The starting design was a 121-residue nanobody set against a THAP4-like heme-binding beta-barrel domain-containing protein from Winkia. Every structure and binding outcome described here was computed rather than measured.

Target sequence: MFTIDADLPRTLYPLAWLVGSWRGYGSQVVPDGDDHMIIQEITFTAQGEELLQTTTTYAATPREGDIPVTATAREGVGGLEKGEQLWQEEARWRVRNVADSGSGPVQASIEVSSKGHPMASGTWDGMASGPRISIKLASDTAAPAKASRMFGLVNSELFWTQDVARGDQGGTDFSGRLAKVENAD

Starting nanobody: EVQLVESGGGVVQPGGSLRLSCAASGFPVSTSFLYWYRQAAGIERELIASIWPAGLTQYVDSVKGRFTISRDNSENTMYLQMNSLRAEDTGLYYCAALNPRTNPNPNDPYWGQGTLVTVSS

Predicted starting complex, target first:
């Protein structure tokens, strides 16, 4: 459960749970097809009626032994040695329309403009529904989307994935699990 | 109508092997975080292995090196290969899945019914 900052514009309320800084770990397939364990840092900041995202992803290696399945995002990062930066992404999120069904979470259509990710950048369209977001990279054609992303809040951690289509051989090229970084209290 | 169905449990002697399957319907395993849990009598379920959408696998120390989690996206099925089985591996084995797109409650993964593994001489 999160609380909404009194200064957050109401137009951003469907995305309010994203606001803040996140740090976590996961795996990333790079263009050459090698898998990497990674550390990732994401910041979401409200700027007017937009949410500004900055994501930095680093190569990572286990310090001592593999990360156990029971590790939280914080524990997983603590077990990894941060290496070189692999990529950095900037994105701007806008809420386009909000639909209140009268029961269940508010639905919001969203647009995201991103740059810097080596596998997929551009304009994304999608939906937010409570702690769940799905977006797809916009295309000029009727073909399936080149890329899609799914975000969810699971036990106070951000889980997200990216799928990239490559003809018949599309697949998930990123999955990650991040904890909110505590501000000063 | 989401369903996970485990199979492959049975009785095996110490040192033996079993392969568990978890067939999924109603959602794709390829985009899901997938888990195996086990539960001995009178104890809470223990998370023992995971495979993430981008292929990261993780284990608890007690099974690492002996158990291997994998999946077959074309069959929409997850597996747990269990080698060098010990008496303490006895229990009900459950698969679970979290798909960010399809789970109605992100804190409530989909669960299977369980398959029994008994390791005894």
């Amino acid at each position: 459960m999160f609380t909404i900052d009194a200064d957050l514009p109401r137009t951003l309320y469907p995305l309010a749970w994203l606001v803040g800084s996140w740090r976590g770990y996961g795996s990333q397939v790079v263009p050459d097809g090698d898998d990497h364990m990674i550390i990732q840092e994401i910041t979401f900041t409200a700027q007017g009626e937009e949410l500004l995202q900055t994501t930095t992803t680093y190569a990572a290696t286990p310090r001592e032994g593999d990360i156990p399945v029971t590790a939280t995002a914080r524990e997983g990062v603590g077990g990894l040695e941060k290496g070189e930066q692999l990529w950095q992404e900037e994105a701007r999120w806008r809420v386009r329309n909000v639909a209140d069904s009268g029961s269940g979470p508010v639905q919001a259509s969203i647009e995201v403009s991103s740059k810097g990710h080596p596998m997929a950048s551009g304009t994304w369209d999608g939906m937010a529904s409570g702690p769940r977001i799905s977006i797809k990279l916009a295309s000029d054609t009727a073909a399936p989307a080149k890329a899609s992303r799914m975000f969810g809040l699971v036990n106070s951690e951000l889980f997200w994935t990216q799928d990239v289509a490559r003809g018949d051989q599309g697949g998930t090229d990123f999955s990650g699990r991040l904890a909110k970084v505590e501000n000063a209290d | 109508e989401v369903q996970l169905v485990e199979s492959g449990g049975g009785v095996v002697q110490p040192g033996g092997s079993l392969r568990l399957s978890c067939a999924a319907s109603g959602f794709p395993v390829s985009t899901s975080f997938l888990y195996w849990y086990r539960q001995a009598a009178g104890i809470e379920r223990e998370l023992i292995a995971s495979i993430w959408p981008a292929g990261l696998t993780q284990y608890v120390d007690s099974v690492k090196g002996r158990f291997t989690i994998s999946r077959d996206n074309s069959e929409n099925t997850m597996y747990l290969q269990m080698n060098s089985l010990r008496a303490e591996d006895t229990g009900l084995y459950y698969c679970a899945a979290l798909n960010p797109r399809t789970n109605p409650n992100p804190n409530d993964p989909y669960w299977g019914q369980g398959t029994l593994v008994t390791v005894s001489s």

Residues are numbered sequentially along each chain, without an antibody numbering scheme. The nanobody lay across the barrel's strands, with Phe33 of CDR1 resting on target Phe159, Thr161 and Ser175. In CDR2, Trp52, Pro53 and Ala54 gathered around target Ser175, while Tyr59 formed a backbone hydrogen bond with target Val69 in a nearby loop. CDR3 reached target Arg132, Met150, Val154 and Asn155. Each variant was built on the best design so far, called the template, and compared with it.

## Variant 1: N105D

Our model estimated that N105D did not appreciably change binding. Asn105 of CDR3 had only grazed target Arg132, and aspartate formed no stable contact despite its complementary charge. Binder Pro104 also lost its backbone hydrogen bond to that arginine. The edit was not kept.

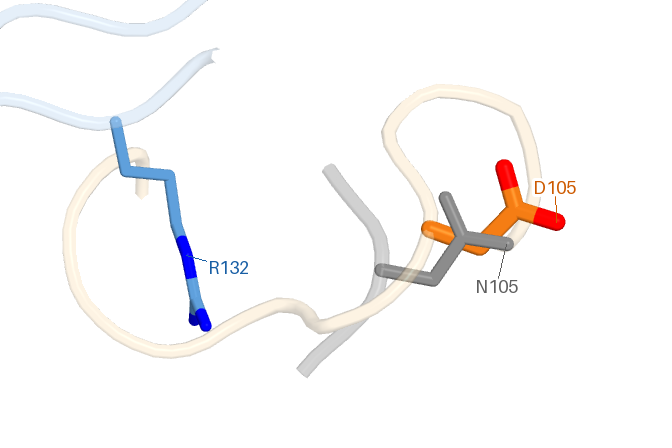
N105D beside target Arg132, with the old side chain gray, the new one orange and the target blue. In every panel, a dashed line is a polar contact in that particular model; the text goes by what most predictions agree on, which may be fewer bonds.

## Variant 2: F33W and G55F

Given F33W and G55F, binding was predicted to rise, and this variant became the template. Trp33 met the same target residues as phenylalanine, Phe159, Thr161 and Ser175, perhaps covering them more fully with its larger ring. In CDR2, Gly55 had only brushed target Ser27, whereas Phe55 lay against Ser27, Asp35 and His36. This comparison alone could not divide the credit.

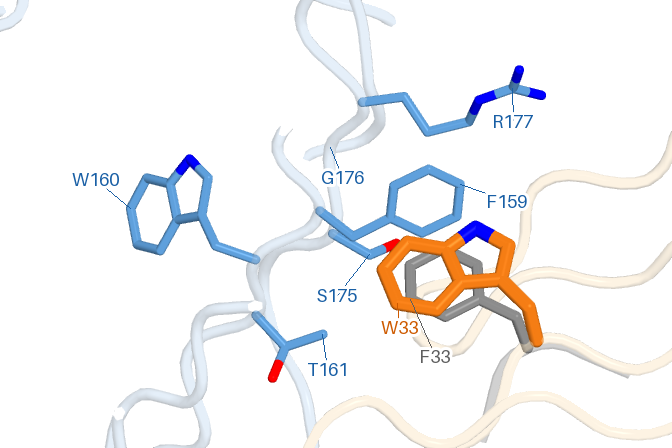
F33W among target Phe159, Thr161, Ser175 and their neighbours.

## Variant 3: W33Q and Y59W

The pair W33Q and Y59W was expected to come out far behind the template and was discarded. The nanobody could not be placed reliably, so its new contacts were unknown. Glutamine may have been a poor substitute for a ring against target Phe159, or tryptophan at binder position 59 may have disturbed the backbone pairing with target Val69.

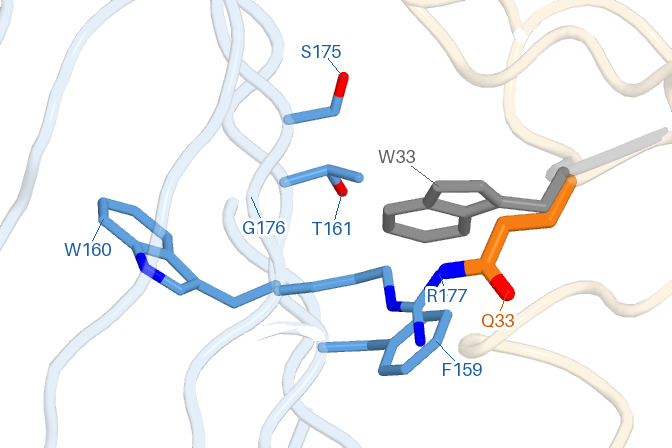
W33Q laid onto the template's pose, near target Phe159, Thr161 and Ser175.

## Variant 4: L56H and N103S

When L56H and N103S were introduced, the predicted verdict for binding was impairment, and the template stood. His56 in CDR2 still touched target Met37, and Ser103 in CDR3 kept the backbone hydrogen bond to target Arg132. Nearby, binder Phe55 slipped off target Ser27, but contacts were gained elsewhere, leaving no clear explanation. Polar histidine may have suited the methionine less well than leucine did.

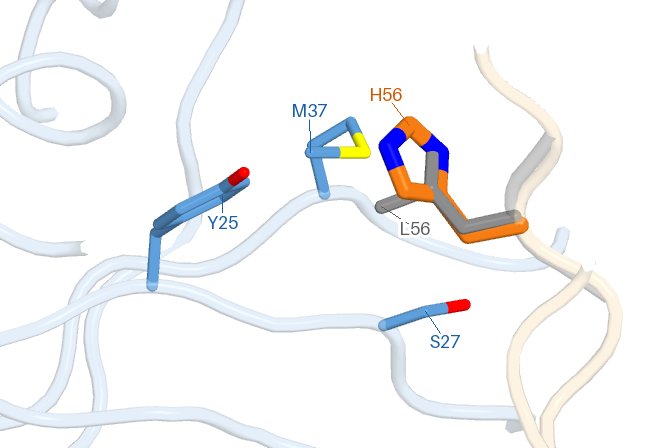
L56H beside target Tyr25, Ser27 and Met37.

## Variant 5: P100L

Our model estimated that P100L boosted binding, and the edit joined the template. Pro100 of CDR3 had made only glancing contacts, whereas leucine settled against target Met150, Phe151, Phe159 and Trp160. Its longer, branched side chain probably buried hydrophobic surface that proline could not reach. The surrounding loop also engaged more closely: binder Arg101 gained a hydrogen bond to target Ser148, and binder Pro106 met target Arg132.

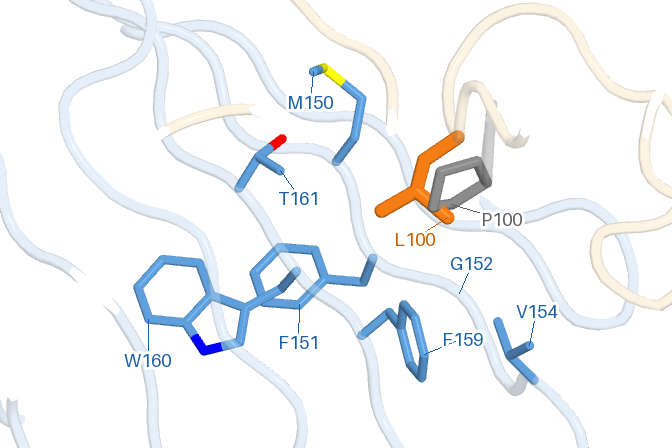
P100L among target residues including Met150, Phe151, Phe159 and Trp160.

## Variant 6: S50W and R101D

With S50W and R101D, predicted binding dropped steeply, and neither edit was kept. No reliable arrangement of the complex emerged. Binder Arg101 had hydrogen-bonded to target Arg132, Ser134 and Ser148 and leaned on Met150, a network that short aspartate probably could not span, even with positive target Lys136 nearby. Alternatively, tryptophan may have been too bulky to replace Ser50 of CDR2, which had lightly touched target Val69.

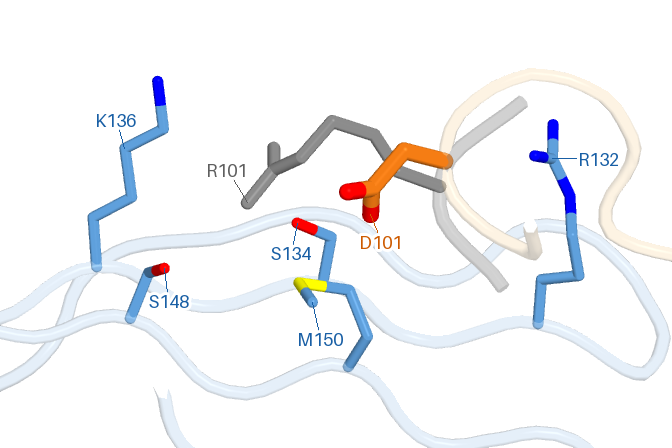
R101D laid onto the template's pose, near target Arg132, Ser134, Lys136, Ser148 and Met150.

## Variant 7: W33M and N103Q

If tested, W33M with N103Q would be expected to trail the template, so the pair was set aside. Met33 retained tryptophan's contact with target Phe159 but lost Thr161 and Ser175, while Gln103 preserved the backbone hydrogen bond to target Arg132. Losing the broad ring was a plausible cause, although both variants that replaced binder Asn103 fared worse, so that side chain may also have mattered.

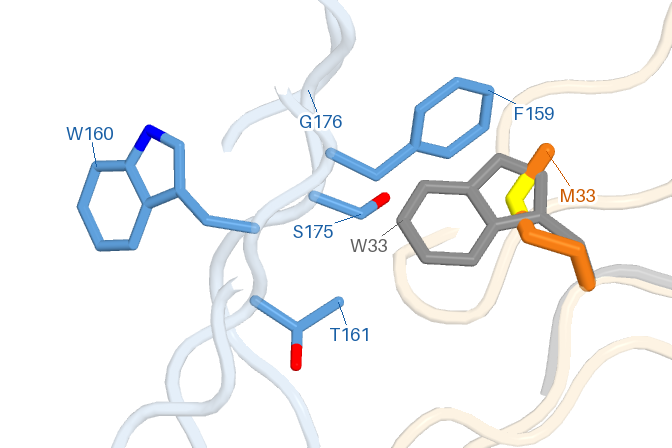
W33M near target Phe159, Thr161 and Ser175.

## Variant 8: S50D

For S50D, the computed verdict on binding was essentially no change. Aspartate sat more closely against target Val69 than serine had, but a charged group presumably gained little from a hydrophobic partner. The template kept Ser50.

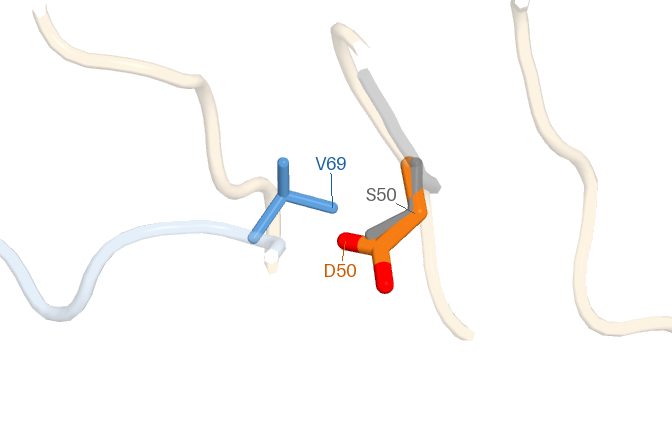
S50D beside target Val69.

## Variant 9: F55V and P106N

Our model estimated that F55V and P106N left binding about the same, and neither was adopted. Val55 gave up most of the ring's contact with the target. Where Pro106 had rested on target Pro131 and Arg132, asparagine hydrogen-bonded to Arg132 and the backbones of Pro131 and Leu153, and touched Val154. Binder Arg101 meanwhile lost its backbone bond to target Arg132, so gains and losses may have cancelled.

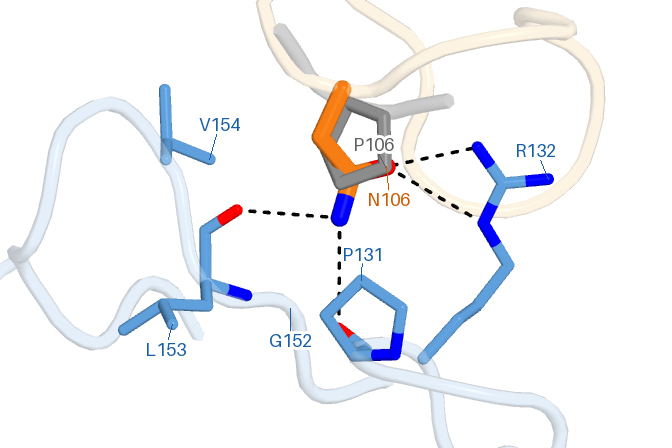
P106N near target Pro131, Arg132, Leu153 and Val154.

## Variant 10: T31D

Given T31D, predicted binding stayed level. Thr31 of CDR1 had only skimmed target Asp163 and Thr172. The new aspartate put a like charge near Asp163, perhaps tolerated because water screened this loosely engaged position. Threonine was retained.

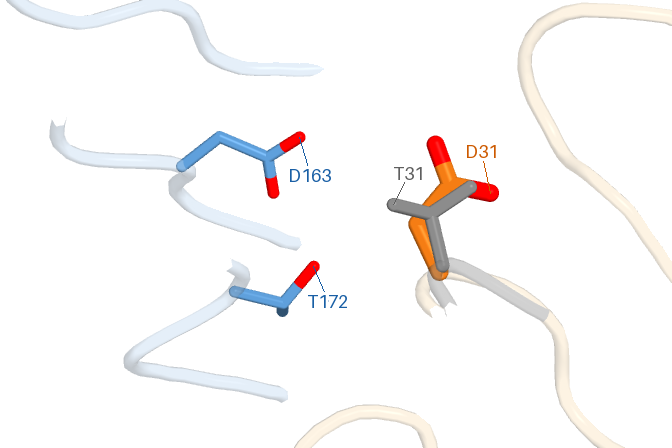
T31D beside target Asp163 and Thr172.

## Variant 11: F55G

The reversion F55G was expected to finish level with the template, which stayed unchanged. Glycine lost the ring's contacts with target Ser27, Asp35 and His36 at no evident cost. This suggested that F33W had supplied most of the gain in variant 2, although Leu100 had been added in between.

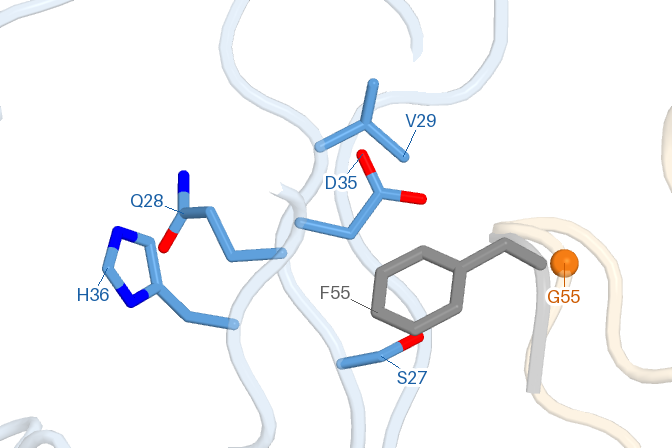
F55G near target Ser27, Asp35 and His36.

## Variant 12: F55Y

When F55Y was introduced, the predicted verdict was no real change in binding. Tyrosine only brushed target Ser27 and no longer lay against Asp35 or His36, again suggesting that those contacts were worth little. Phe55 remained in the template.

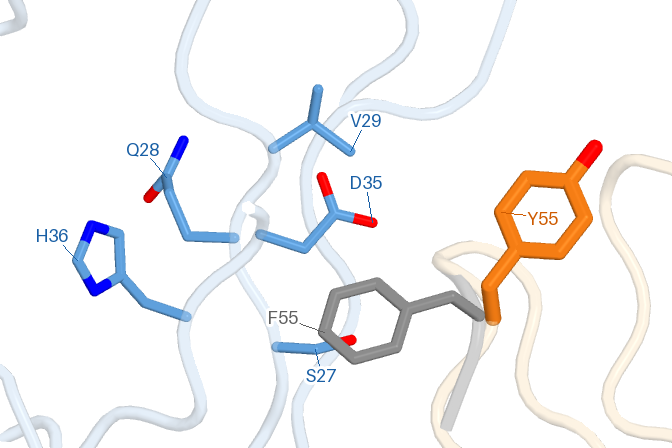
F55Y with target Ser27, Gln28, Val29, Asp35 and His36.

## Variant 13: A54I and N107G

Our model estimated that A54I and N107G together made little difference to binding, and neither was carried forward. Ile54 reached additional target residues, Gln28, Val29, Thr172 and Asp173, and kept alanine's backbone hydrogen bond to Ser27, but lost the one to Ser175. In CDR3, Gly107 gave up asparagine's hydrogen bond to the backbone of target Asn155. Wider packing may have offset the lost bonds.

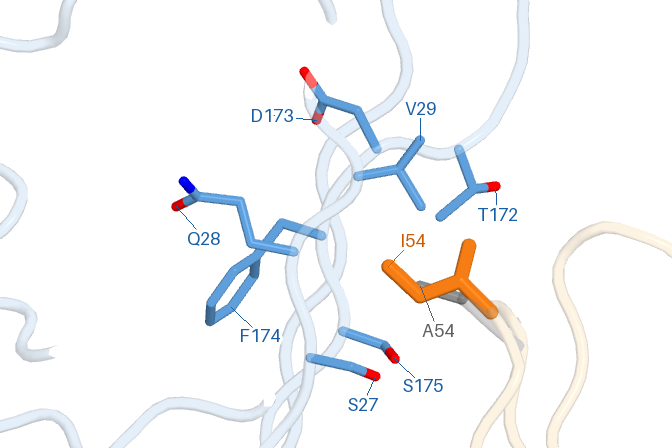
A54I among target residues including Ser27, Val29, Thr172 and Phe174.

## Variant 14: L56F

Modelled binding held steady with L56F, so leucine stayed. Phenylalanine kept the contact with target Met37 and extended to Tyr25 and Ile67. This largely hydrophobic patch accommodated the ring, but the contacts did not explain why the extra coverage brought no benefit.

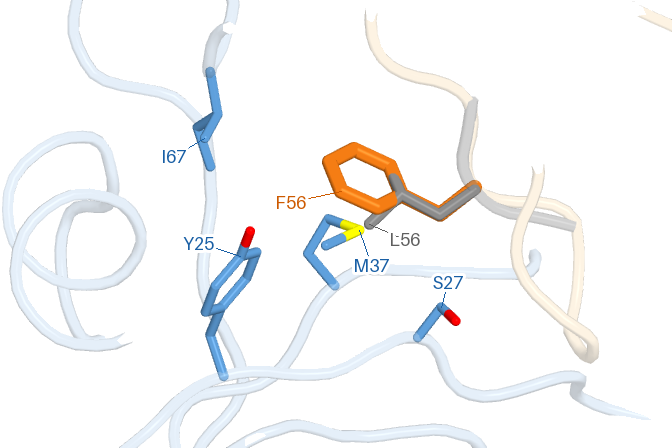
L56F beside target Tyr25, Ser27, Met37 and Ile67.

## Variant 15: F55Q and N107Y

If tested, F55Q with N107Y would be expected to roughly match the template, and the pair was not kept. Gln55 retained only faint contact with target Ser27 and Asp35. Tyr107 lay against target Asn155 instead of hydrogen-bonding to its backbone. Both binder positions appeared tolerant of different chemistry.

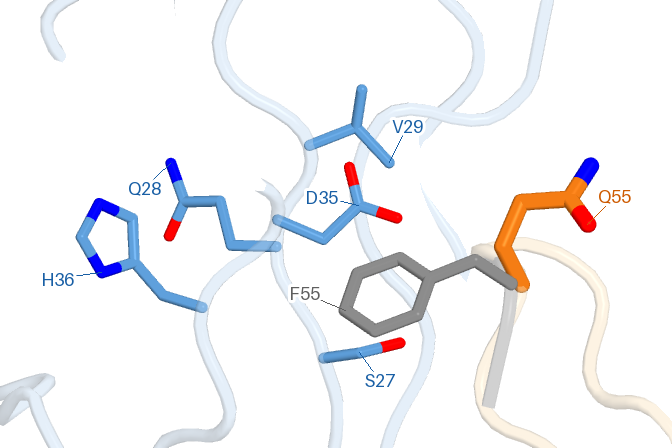
F55Q near target Ser27, Asp35 and His36.

## The final design and what the target favors

The best design was variant 5, carrying F33W, G55F and P100L. It was predicted to bind far better than the start, with a confidently modelled interface.

Final nanobody: EVQLVESGGGVVQPGGSLRLSCAASGFPVSTSWLYWYRQAAGIERELIASIWPAFLTQYVDSVKGRFTISRDNSENTMYLQMNSLRAEDTGLYYCAALNLRTNPNPNDPYWGQGTLVTVSS

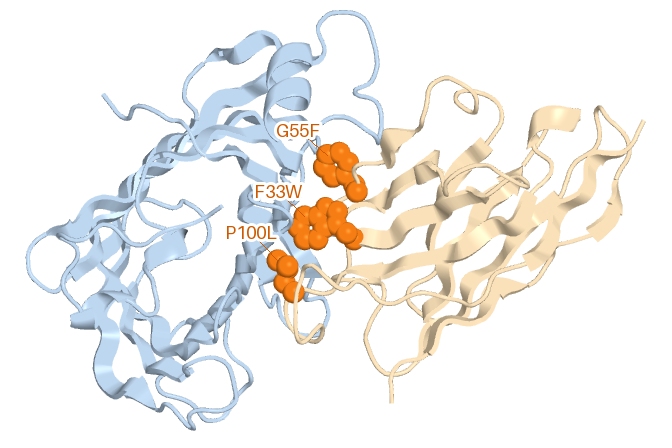
The final complex, with the target pale blue, the binder pale orange and the side chains from F33W, G55F and P100L as orange spheres.

The predictions favored a binder that covered the hydrophobic surface around target Phe159 from both CDR1 and CDR3. The clearest evidence was for leucine at binder position 100, which also reached target Met150, Phe151 and Trp160. At binder position 33, a broad aromatic ring spanning target Phe159, Thr161 and Ser175 appeared best, although that position was never edited alone.

Around this core, the favored design retained Trp52 and Pro53 against the strands, backbone hydrogen bonds from Ala54 and Tyr59, and a long hydrogen-bond donor, Arg101, reaching target Ser134 and Ser148. Binder position 56 accepted either leucine or phenylalanine, and position 55 tolerated anything tried, from glycine to tyrosine. Aspartate at binder positions 31, 50 or 105 offered no predicted advantage.

The predictions argued most strongly against W33Q with Y59W and S50W with R101D, and also against L56H with N103S and W33M with N103Q. Because these edits came in pairs, the cautious reading was to avoid giving up the binder's Trp33, Arg101 or Asn103, adding bulk at its positions 50 and 59, or making position 56 polar.